The target is an HTH hxlR-type domain-containing protein from Actinomycetota.

Target sequence: MDNDCGRYCPQFHQTVELLGRRWNGVILHALMTHAERFGEIHAAIPGISDRLLTERLRELEREGLLSRICPGTSSAPRYLLTPKGRALGPVIDAISAWAADWNPVAE

Starting binder: SKFSKEELLELLDEVFDEAEEKADSPIKKAAAKRMREYLRRFIKEMEGSEAEIEYLKEWIEYLKRVYGVDSEAFKRFLKILQ

Here is the predicted structure of the unmutated complex.
């Protein structure tokens, strides 16, 4: 990509702020690893409250990164990445790889 | 019902064969391969609700926009989901 913006790229800045917003990265990561129901997502993220997870999922849906899908039965809604959201997969993978190299696991 | 999962999976594979042929970079071709596997699993697990059908339509429209798919398989895929 011609990302030689010289000194400042507003689109890059906006993207980094979206990904750097508290909880967003780990929520996206959970959705990429097959968590789909609210309880599954919550269980994948220690420390997030139900209220905050609800707010973040609503915000991510407004950003076009996920869809809330009701199957048409009595089943709970599923939260699934849109094509836009899934396109962030390589970015999340790169963050995970960097973390594994530079923040080795604590016990 | 209006469709069989086997027919939908066959059409999906044809649409993705077209997307991979039309991909103009190795990165886009690899992305199409991953999307195919994801959507195959989604179709196998779906219950057929309107919301799930709209989700599939969003992905198929994405393939049209980004990969330029426009084959008979693509048109049939959208029609069968009505």
């Amino acid at each position: 990509m011609d990302n030689d913006c010289g000194r400042y790229c507003p689109q890059f800045h906006q993207t980094v702020e979206l990904l750097g917003r508290r909880w967003n990265g780990v929520i996206l990561h959970a959705l990429m690893t097959h968590a789909e129901r609210f309880g599954e997502i919550h269980a994948a993220i220690p420390g997030i409250s139900d209220r905050l997870l609800t707010e973040r999922l609503r915000e991510l849906e407004r950003e076009g990164l996920l869809s809330r899908i009701c199957p048409g039965t009595s089943s709970a809604p599923r939260y699934l990445l849109t094509p836009k959201g899934r396109a962030l997969g390589p970015v999340i993978d790169a963050i995970s790889a960097w973390a594994a190299d530079w923040n080795p696991v604590a016990e | 019902s209006k469709f069989s999962k086997e027919e939908l999976l066959e059409l999906l594979d044809e649409v993705f064969d077209e997307a991979e042929e039309k991909a103009d970079s190795p990165i886009k071709k690899a992305a199409a391969k991953r999307m195919r596997e994801y959507l195959r699993r989604f179709i196998k697990e779906m219950e057929g609700s309107e919301a799930e059908i709209e989700y599939l339509k969003e992905w198929i429209e994405y393939l049209k926009r980004v990969y330029g798919v426009d084959s008979e398989a693509f048109k049939r895929f959208l029609k069968i989901l009505q």

All structures and binding effects described here are computed, not measured.

Problem: The binder's Ala51 grazes target Ile69 and Cys70, while its Tyr62 rests against target Pro83. What happens with Ala51Leu and Tyr62Asp?

Solution: This variant is inferior by the score, so the starting design remains the baseline. It cannot be placed reliably on the target, leaving its contacts unknown. Aspartate may be a poor substitute for a ring beside nonpolar proline.

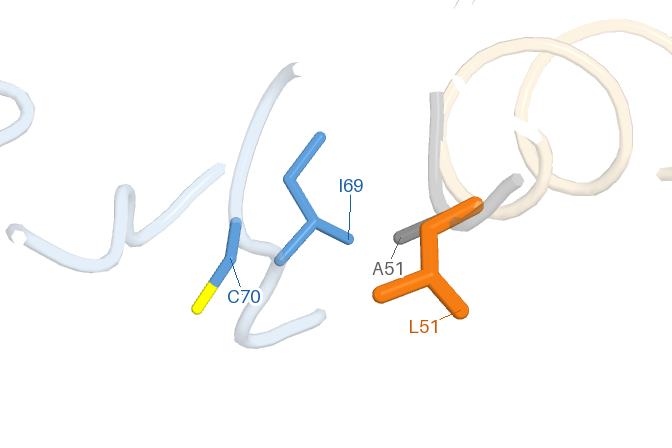
Ala51Leu beside target Ile69 and Cys70, with the old side chain gray, the new one orange and target residues blue. These views use one predicted model apiece and draw its polar contacts as dashes; some don't hold up in repeat predictions, and the text doesn't count them.

Problem: Binder Tyr38 lies against target Arg86, and binder Trp59 covers target Thr82, Pro83 and Arg86. How do Tyr38His and Trp59Tyr fare?

Solution: They are expected to enhance affinity greatly, and both enter the baseline. Each keeps the old packing and adds hydrogen bonding: His38 to target Arg86, Tyr59 to the target backbone at Leu81 and Thr82. These bonds may contribute, as may new packing by binder Arg34, Met35 and Phe42.

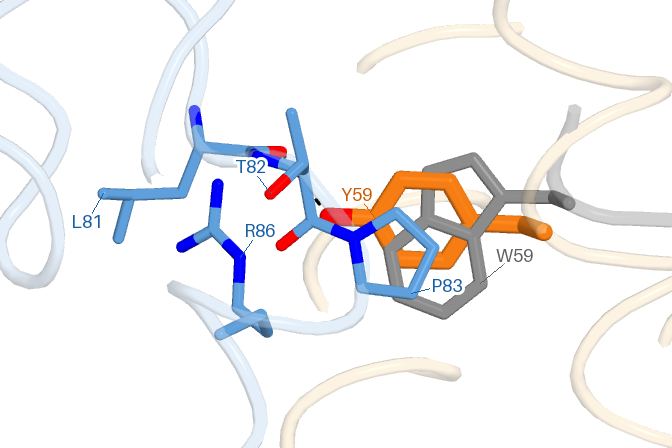
Trp59Tyr with target Leu81, Thr82, Pro83 and Arg86.

Problem: Binder Arg34 touches target Gly89 and Pro90 and forms a salt bridge with Asp93; binder Tyr59 makes those backbone bonds. What follows from Arg34Gln and Tyr59Phe?

Solution: Superior by the score, this variant becomes the baseline. Gln34 keeps the packing and hydrogen-bonds to target Asp93. Phe59 covers the same surface without a hydroxyl, suggesting that its ring matters more than the backbone bonds.

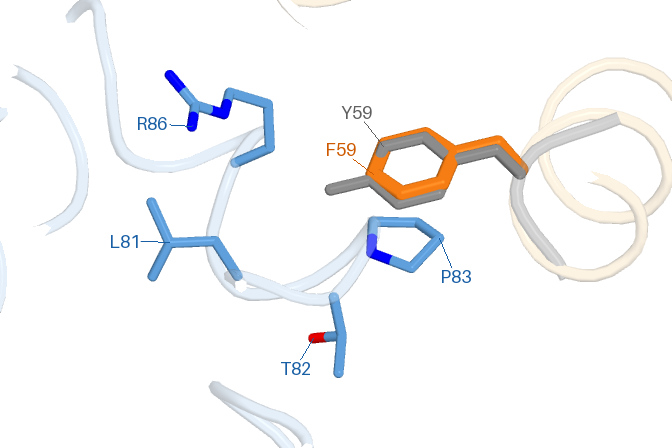
Tyr59Phe with target Leu81, Thr82, Pro83 and Arg86.

Problem: Binder Ile27 just reaches target Pro90, and binder Phe59 covers target Thr82, Pro83 and Arg86. What do Ile27Ser and Phe59Tyr do?

Solution: They are expected to reduce affinity sharply and are dropped. Tyr59 regains its backbone bonds and Ser27 still skims target Pro90, so the contacts do not explain the loss. Serine may support the helix less well.

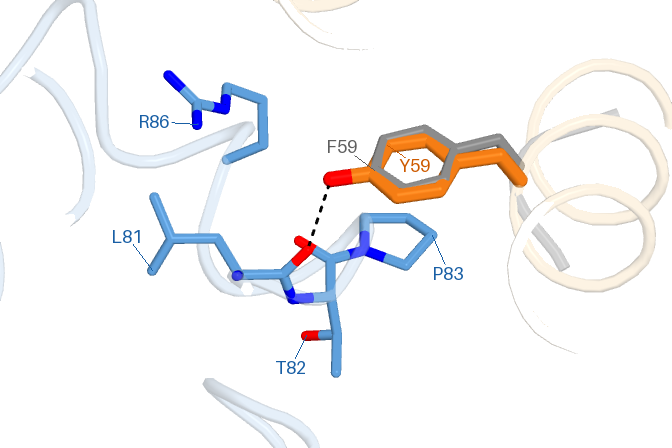
Phe59Tyr beside target Leu81, Thr82, Pro83 and Arg86.

Problem: Binder Gln34 and His38 hydrogen-bond to target Asp93 and Arg86 respectively, while binder Glu58 and Tyr62 touch target Pro83. What comes of Gln34Phe, His38Asp, Glu58Leu and Tyr62Ile?

Solution: The variant is inferior by the score, and the baseline stands. Asp38 forms a salt bridge with target Arg86, and Leu58 and Ile62 still meet target Pro83. However, Phe34 loses the bond to target Asp93, and binder Phe59 leaves target Arg86; these losses may outweigh the bridge.

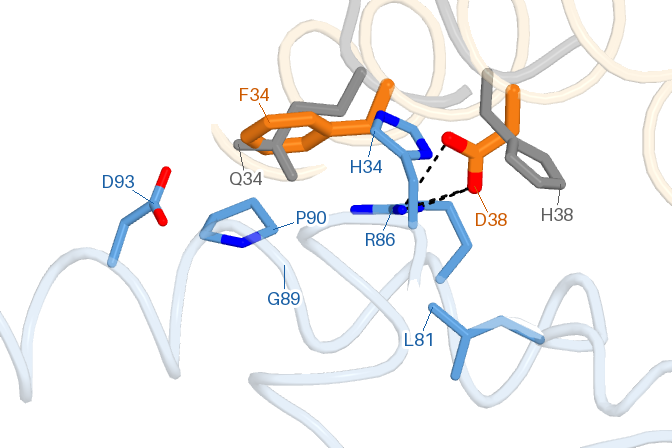
Gln34Phe and His38Asp near target Arg86, Gly89, Pro90 and Asp93.

Problem: Besides those two hydrogen bonds, binder Gln34 leans on target Gly89 and Pro90, and binder His38 on target Arg86. What about Gln34Ser with His38Tyr?

Solution: The pair is expected to reduce affinity and is not kept. Tyr38 touches target Arg86 without a hydrogen bond, while Ser34 makes no lasting contact, probably because it is too short.

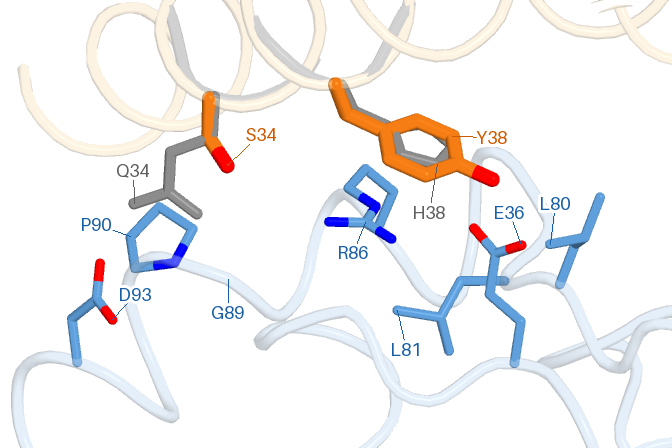
Gln34Ser and His38Tyr near target Arg86, Gly89, Pro90 and Asp93.

Problem: Binder Ile27 brushes target Pro90, binder Gln34 and His38 bond to target Asp93 and Arg86, and binder Phe59 sits over target Pro83. How do Ile27Leu, Gln34Glu, His38Tyr and Phe59Tyr compare?

Solution: The variant is about level by the score, leaving the baseline unchanged. Leu27 settles against target Pro90 and Tyr59 bonds to the target backbone. These gains may offset the bond lost at Tyr38 and repulsion between target Asp93 and Glu34, which keeps glutamine's packing.

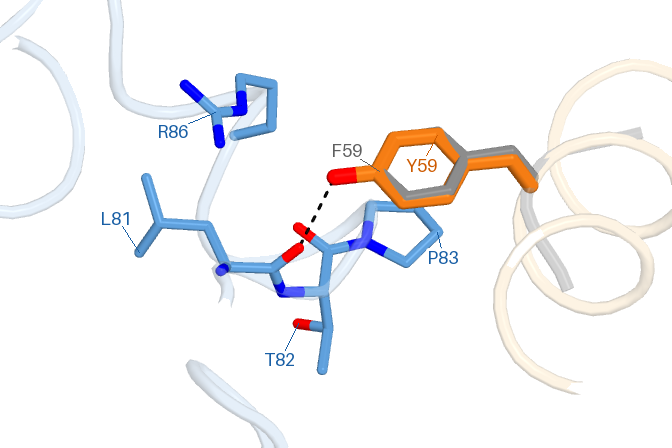
Phe59Tyr against target Leu81, Thr82, Pro83 and Arg86.

Problem: Binder Pro26, Ile53 and Phe74 have no persistent target contact, whereas His38 bonds to target Arg86. What results from Pro26Ala, His38Tyr, Ile53Val and Phe74Leu?

Solution: Together they are expected to enhance affinity, and all four join the baseline. Tyr38 only rests against target Arg86, and the other three stay off the interface. Binder Phe42 loosens from target Arg78 and Leu80, while binder Glu45 no longer approaches the like-charged target Glu36. Less repulsion or a better-settled fold could be responsible, but no change is isolated.

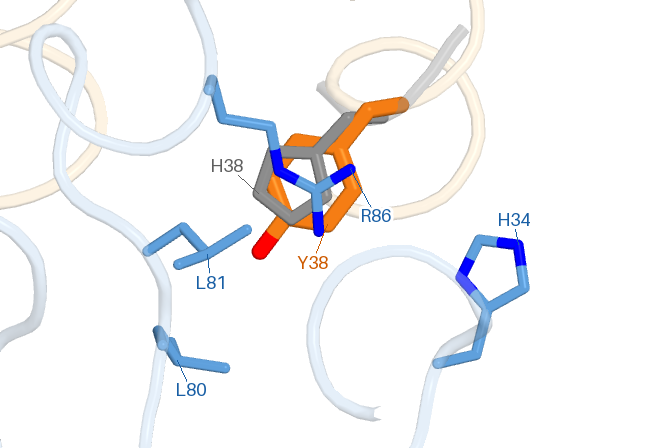
His38Tyr among target His34, Leu80, Leu81 and Arg86.

Problem: Binder Gln34 spans target Gly89, Pro90 and Asp93, and binder Arg41 lies against the target's His34. Where do Gln34Asn and Arg41Asn lead?

Solution: By the score this variant is inferior, so it is set aside. Asn34 only grazes those three partners, and Asn41 has no stable contact. Asparagine has glutamine's amide on a chain one carbon shorter, so reach seems to matter.

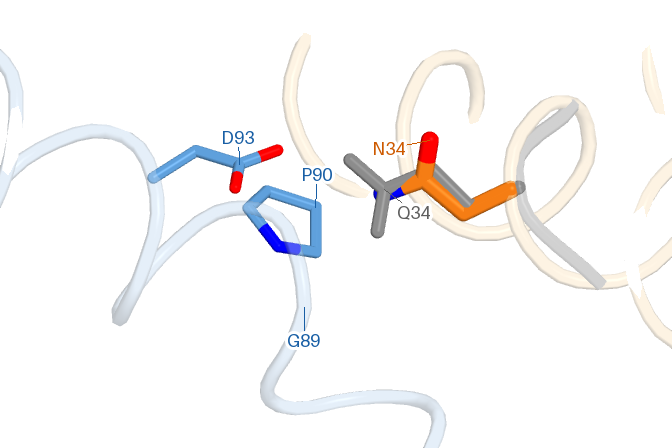
Gln34Asn beside target Gly89, Pro90 and Asp93.

Problem: Binder Ala30 and Gln34 both sit against target Pro90. What is the effect of Ala30Phe and Gln34Trp?

Solution: The changes are expected to reduce affinity greatly, and neither is kept. Phe30 still meets target Pro90, but Trp34 loses it, touching target Gly89 and Asp93 without a hydrogen bond. Two bulky rings may crowd this stretch of target helix.

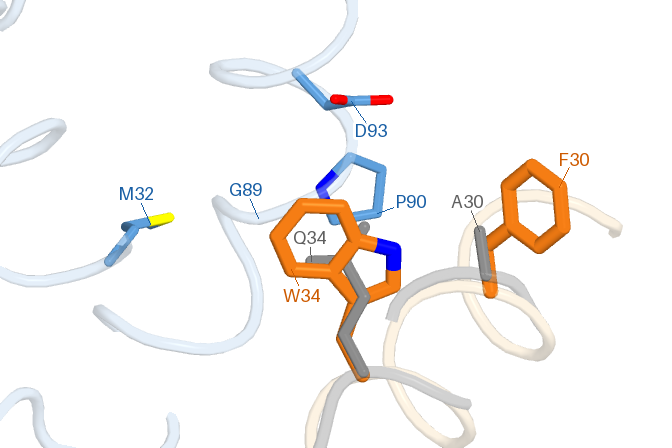
Ala30Phe and Gln34Trp near target Gly89, Pro90 and Asp93.

Problem: Binder Ala30 and Glu58 touch target Pro90 and Pro83 respectively. Binder Phe42 skims target Arg78 and Leu80, and binder Ala51 skims target Ile69 and Cys70. How do Ala30Ile, Phe42Lys, Ala51Gly and Glu58His fare?

Solution: The baseline holds, as this variant is far inferior by the score. Ile30 and His58 keep their proline contacts. Lys42 forms a salt bridge with target Glu36 but approaches the positive Arg78. That repulsion, extra bulk at binder position 30 or a helix loosened by glycine could each contribute.

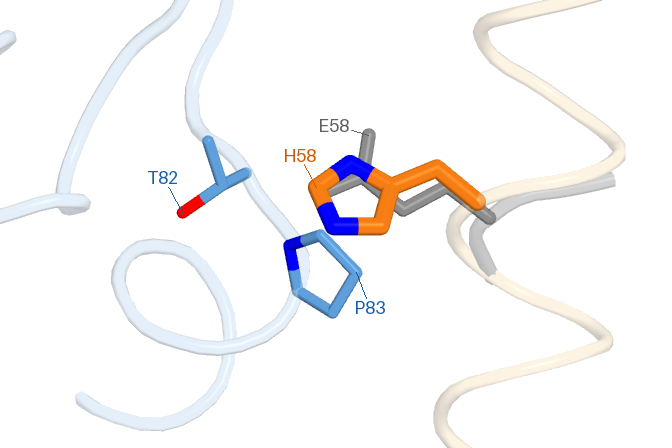
Glu58His beside target Thr82 and Pro83.

Problem: Binder Gln34 bonds to target Asp93, while binder Tyr55 lies on target Leu80 and Leu81 and bonds to the latter's backbone. What happens with Gln34Met and Tyr55Phe?

Solution: This variant is expected to reduce affinity steeply and is discarded. Both new side chains still pack, but both hydrogen bonds vanish. The polar tips probably matter, even though binder Tyr38 now bonds to the target's Leu81 backbone.

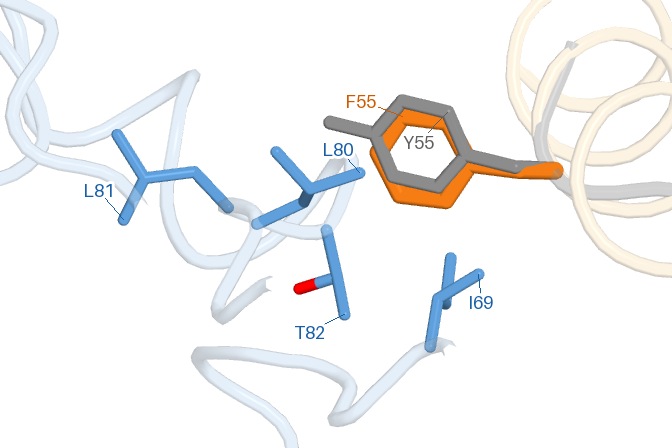
Tyr55Phe with target Ile69, Leu80, Leu81 and Thr82.

Problem: Binder Glu52 forms a salt bridge with target Arg78, a helical turn from where Tyr55 meets target Leu80 and Leu81. What do Glu52Ser and Tyr55Thr bring?

Solution: The result is far inferior by the score, and the baseline stays. Ser52 loses the bridge, and Thr55 only brushes target Ile69 and Leu80. Short hydroxyl-bearing side chains apparently cannot stand in for the charge and the ring.

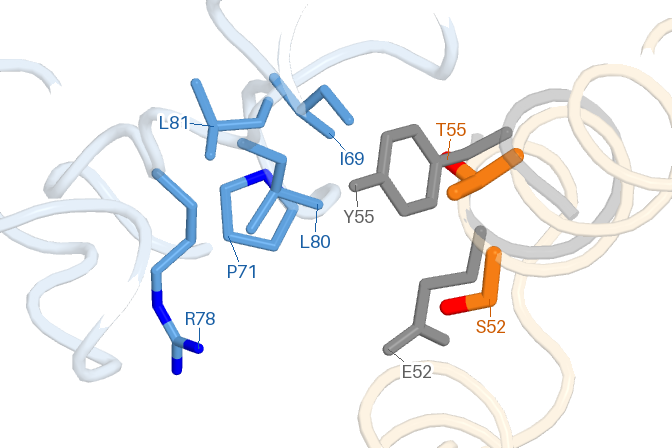
Glu52Ser and Tyr55Thr near target Ile69, Arg78, Leu80 and Leu81.

Problem: Binder Ile27 lightly touches target Pro90, and Glu47, in a binder loop, hydrogen-bonds to the backbone of target Thr73. What about Ile27Leu and Glu47Thr?

Solution: Predicted affinity is essentially unchanged, and neither change is adopted. Leu27 sits more fully on target Pro90, while Thr47 lets go of the target. The effects may cancel, or both may be small.

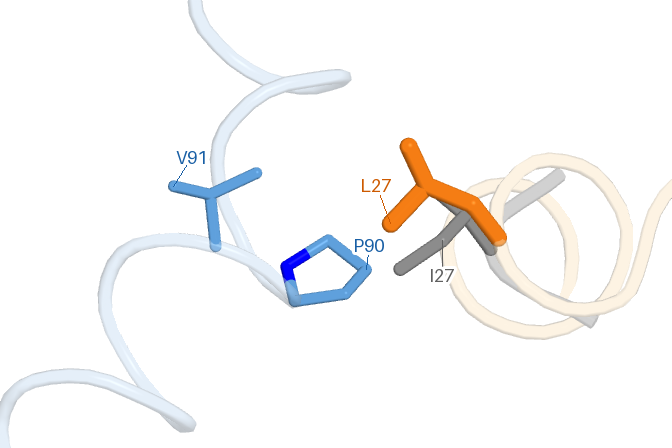
Ile27Leu beside target Pro90 and Val91.

Problem: Binder Met35 rests on target Arg86 and Ala87, and binder Phe59 on target Thr82, Pro83 and Arg86. What follows from Met35Trp and Phe59Tyr?

Solution: Far inferior by the score, the variant is rejected. Yet Trp35 adds contact with target Pro83 and bonds to the Arg86 backbone, while Tyr59 bonds to target Leu81, Thr82 and Arg86. The contacts do not explain this outcome; perhaps accommodating tryptophan strains the binder.

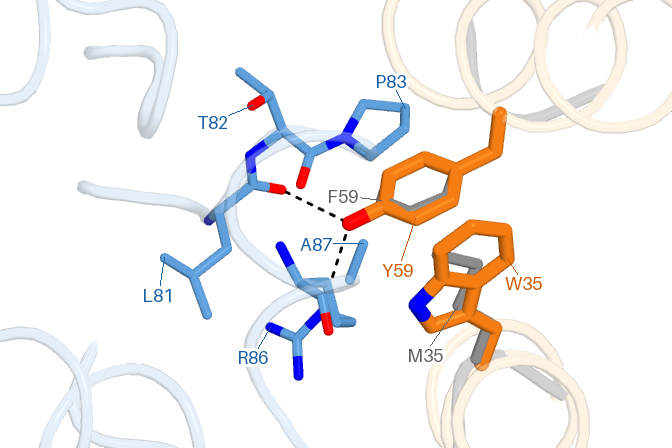
Met35Trp and Phe59Tyr around target Leu81, Thr82, Pro83, Arg86 and Ala87.

Problem: Binder Arg41 leans on target His34, and binder Phe42 grazes target Arg78 and Leu80. How do Arg41Gln and Phe42Asn turn out?

Solution: They are expected to reduce affinity markedly, so the baseline remains. Gln41 still touches target His34 and Asn42 hydrogen-bonds to target Arg78, leaving no obvious interface loss. Phenylalanine may instead be supporting the binder's own core.

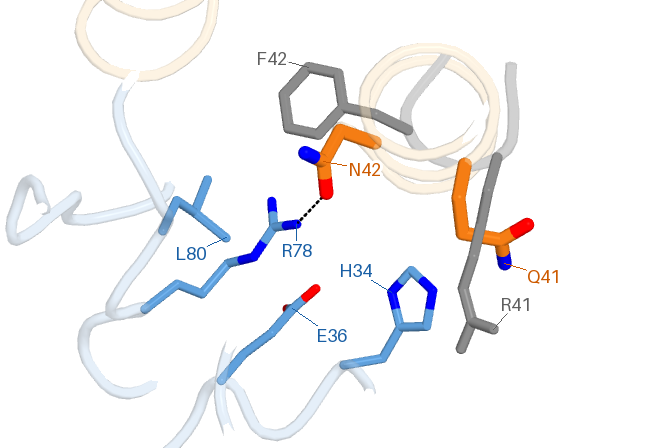
Arg41Gln and Phe42Asn near target His34, Glu36, Arg78 and Leu80.

Problem: Binder Ile27 skims target Pro90, while binder Arg41, Glu47 and Phe59 engage target His34, Thr73 and the Pro83 patch respectively. What comes of Ile27Trp, Arg41Asn, Glu47Ile and Phe59Trp?

Solution: The combination is inferior by the score and is not retained. Trp27 lies on target Pro90, Asn41 bonds to target His34, and Trp59 keeps the old packing. Ile47 trades the backbone bond for contact with target Pro71, and binder Ala30 leaves target Pro90. These mixed shifts single out no cause.

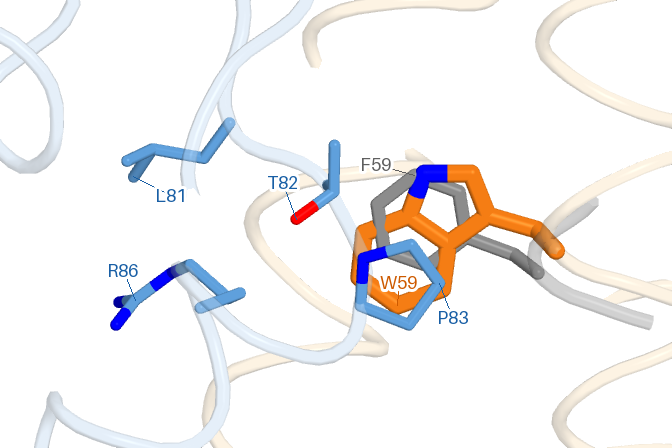
Phe59Trp with target Leu81, Thr82, Pro83 and Arg86.

Problem: Binder Tyr55 both touches and bonds to target Leu81, and binder Glu58 meets target Pro83. What do Tyr55Leu and Glu58Ser do?

Solution: They are expected to reduce affinity, and the baseline is kept. Ser58 still touches target Pro83, and Leu55 meets target Ile69 and Leu80 but loses Leu81. Every variant replacing Tyr55 loses ground, suggesting that its ring and hydroxyl work together, though it is never changed alone.

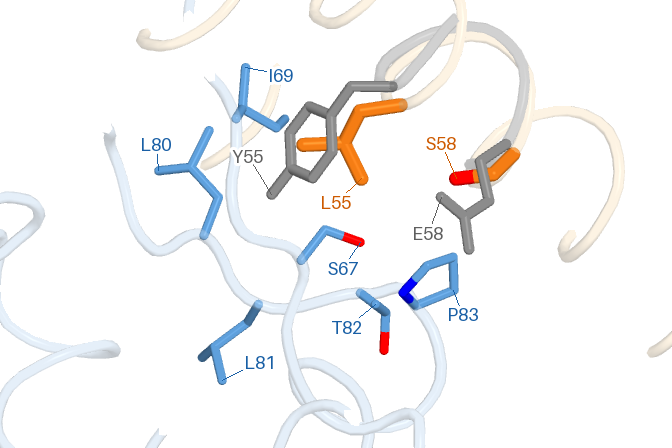
Tyr55Leu and Glu58Ser near target Ile69, Leu80, Leu81 and Pro83.

The best design overall carries Pro26Ala, Arg34Gln, Ile53Val, Trp59Phe and Phe74Leu, with position 38 back at tyrosine. It is far superior to the start by the score, and its interface is predicted with confidence.

Final binder: SKFSKEELLELLDEVFDEAEEKADSAIKKAAAKQMREYLRRFIKEMEGSEAEVEYLKEFIEYLKRVYGVDSEALKRFLKILQ

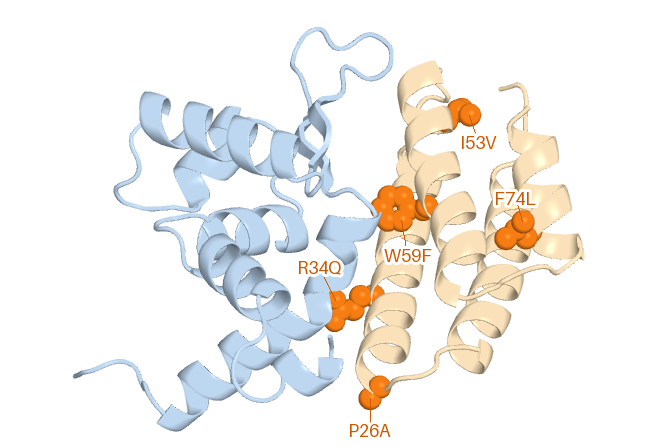
The final complex, with the target pale blue, the binder pale orange and side chains that differ from the start as orange spheres.

The predictions favor an interface carried by two binder helices, although grouped changes make each position's role an inference. On one helix, small Ala30 and Ala31 fit against target Pro90, and Gln34 supplies a long, neutral, polar side chain that reaches target Asp93. Binder Met35 and a ring at position 38, tyrosine or histidine, meet target Arg86, while binder Arg41 rests on target His34.

On the other helix, acidic Glu52 pairs with target Arg78, and Tyr55 offers a ring to target Leu80 and a hydroxyl to the Leu81 backbone. Binder Glu58 and the aromatic Phe59 and Tyr62 surround target Pro83.

The predictions disfavor bulk at binder positions 30 and 35, short or aromatic residues at 34, polar replacements at 27 and 42, and removing Tyr55 or Tyr62. Extra hydrogen bonds alone do not reliably enhance predicted affinity.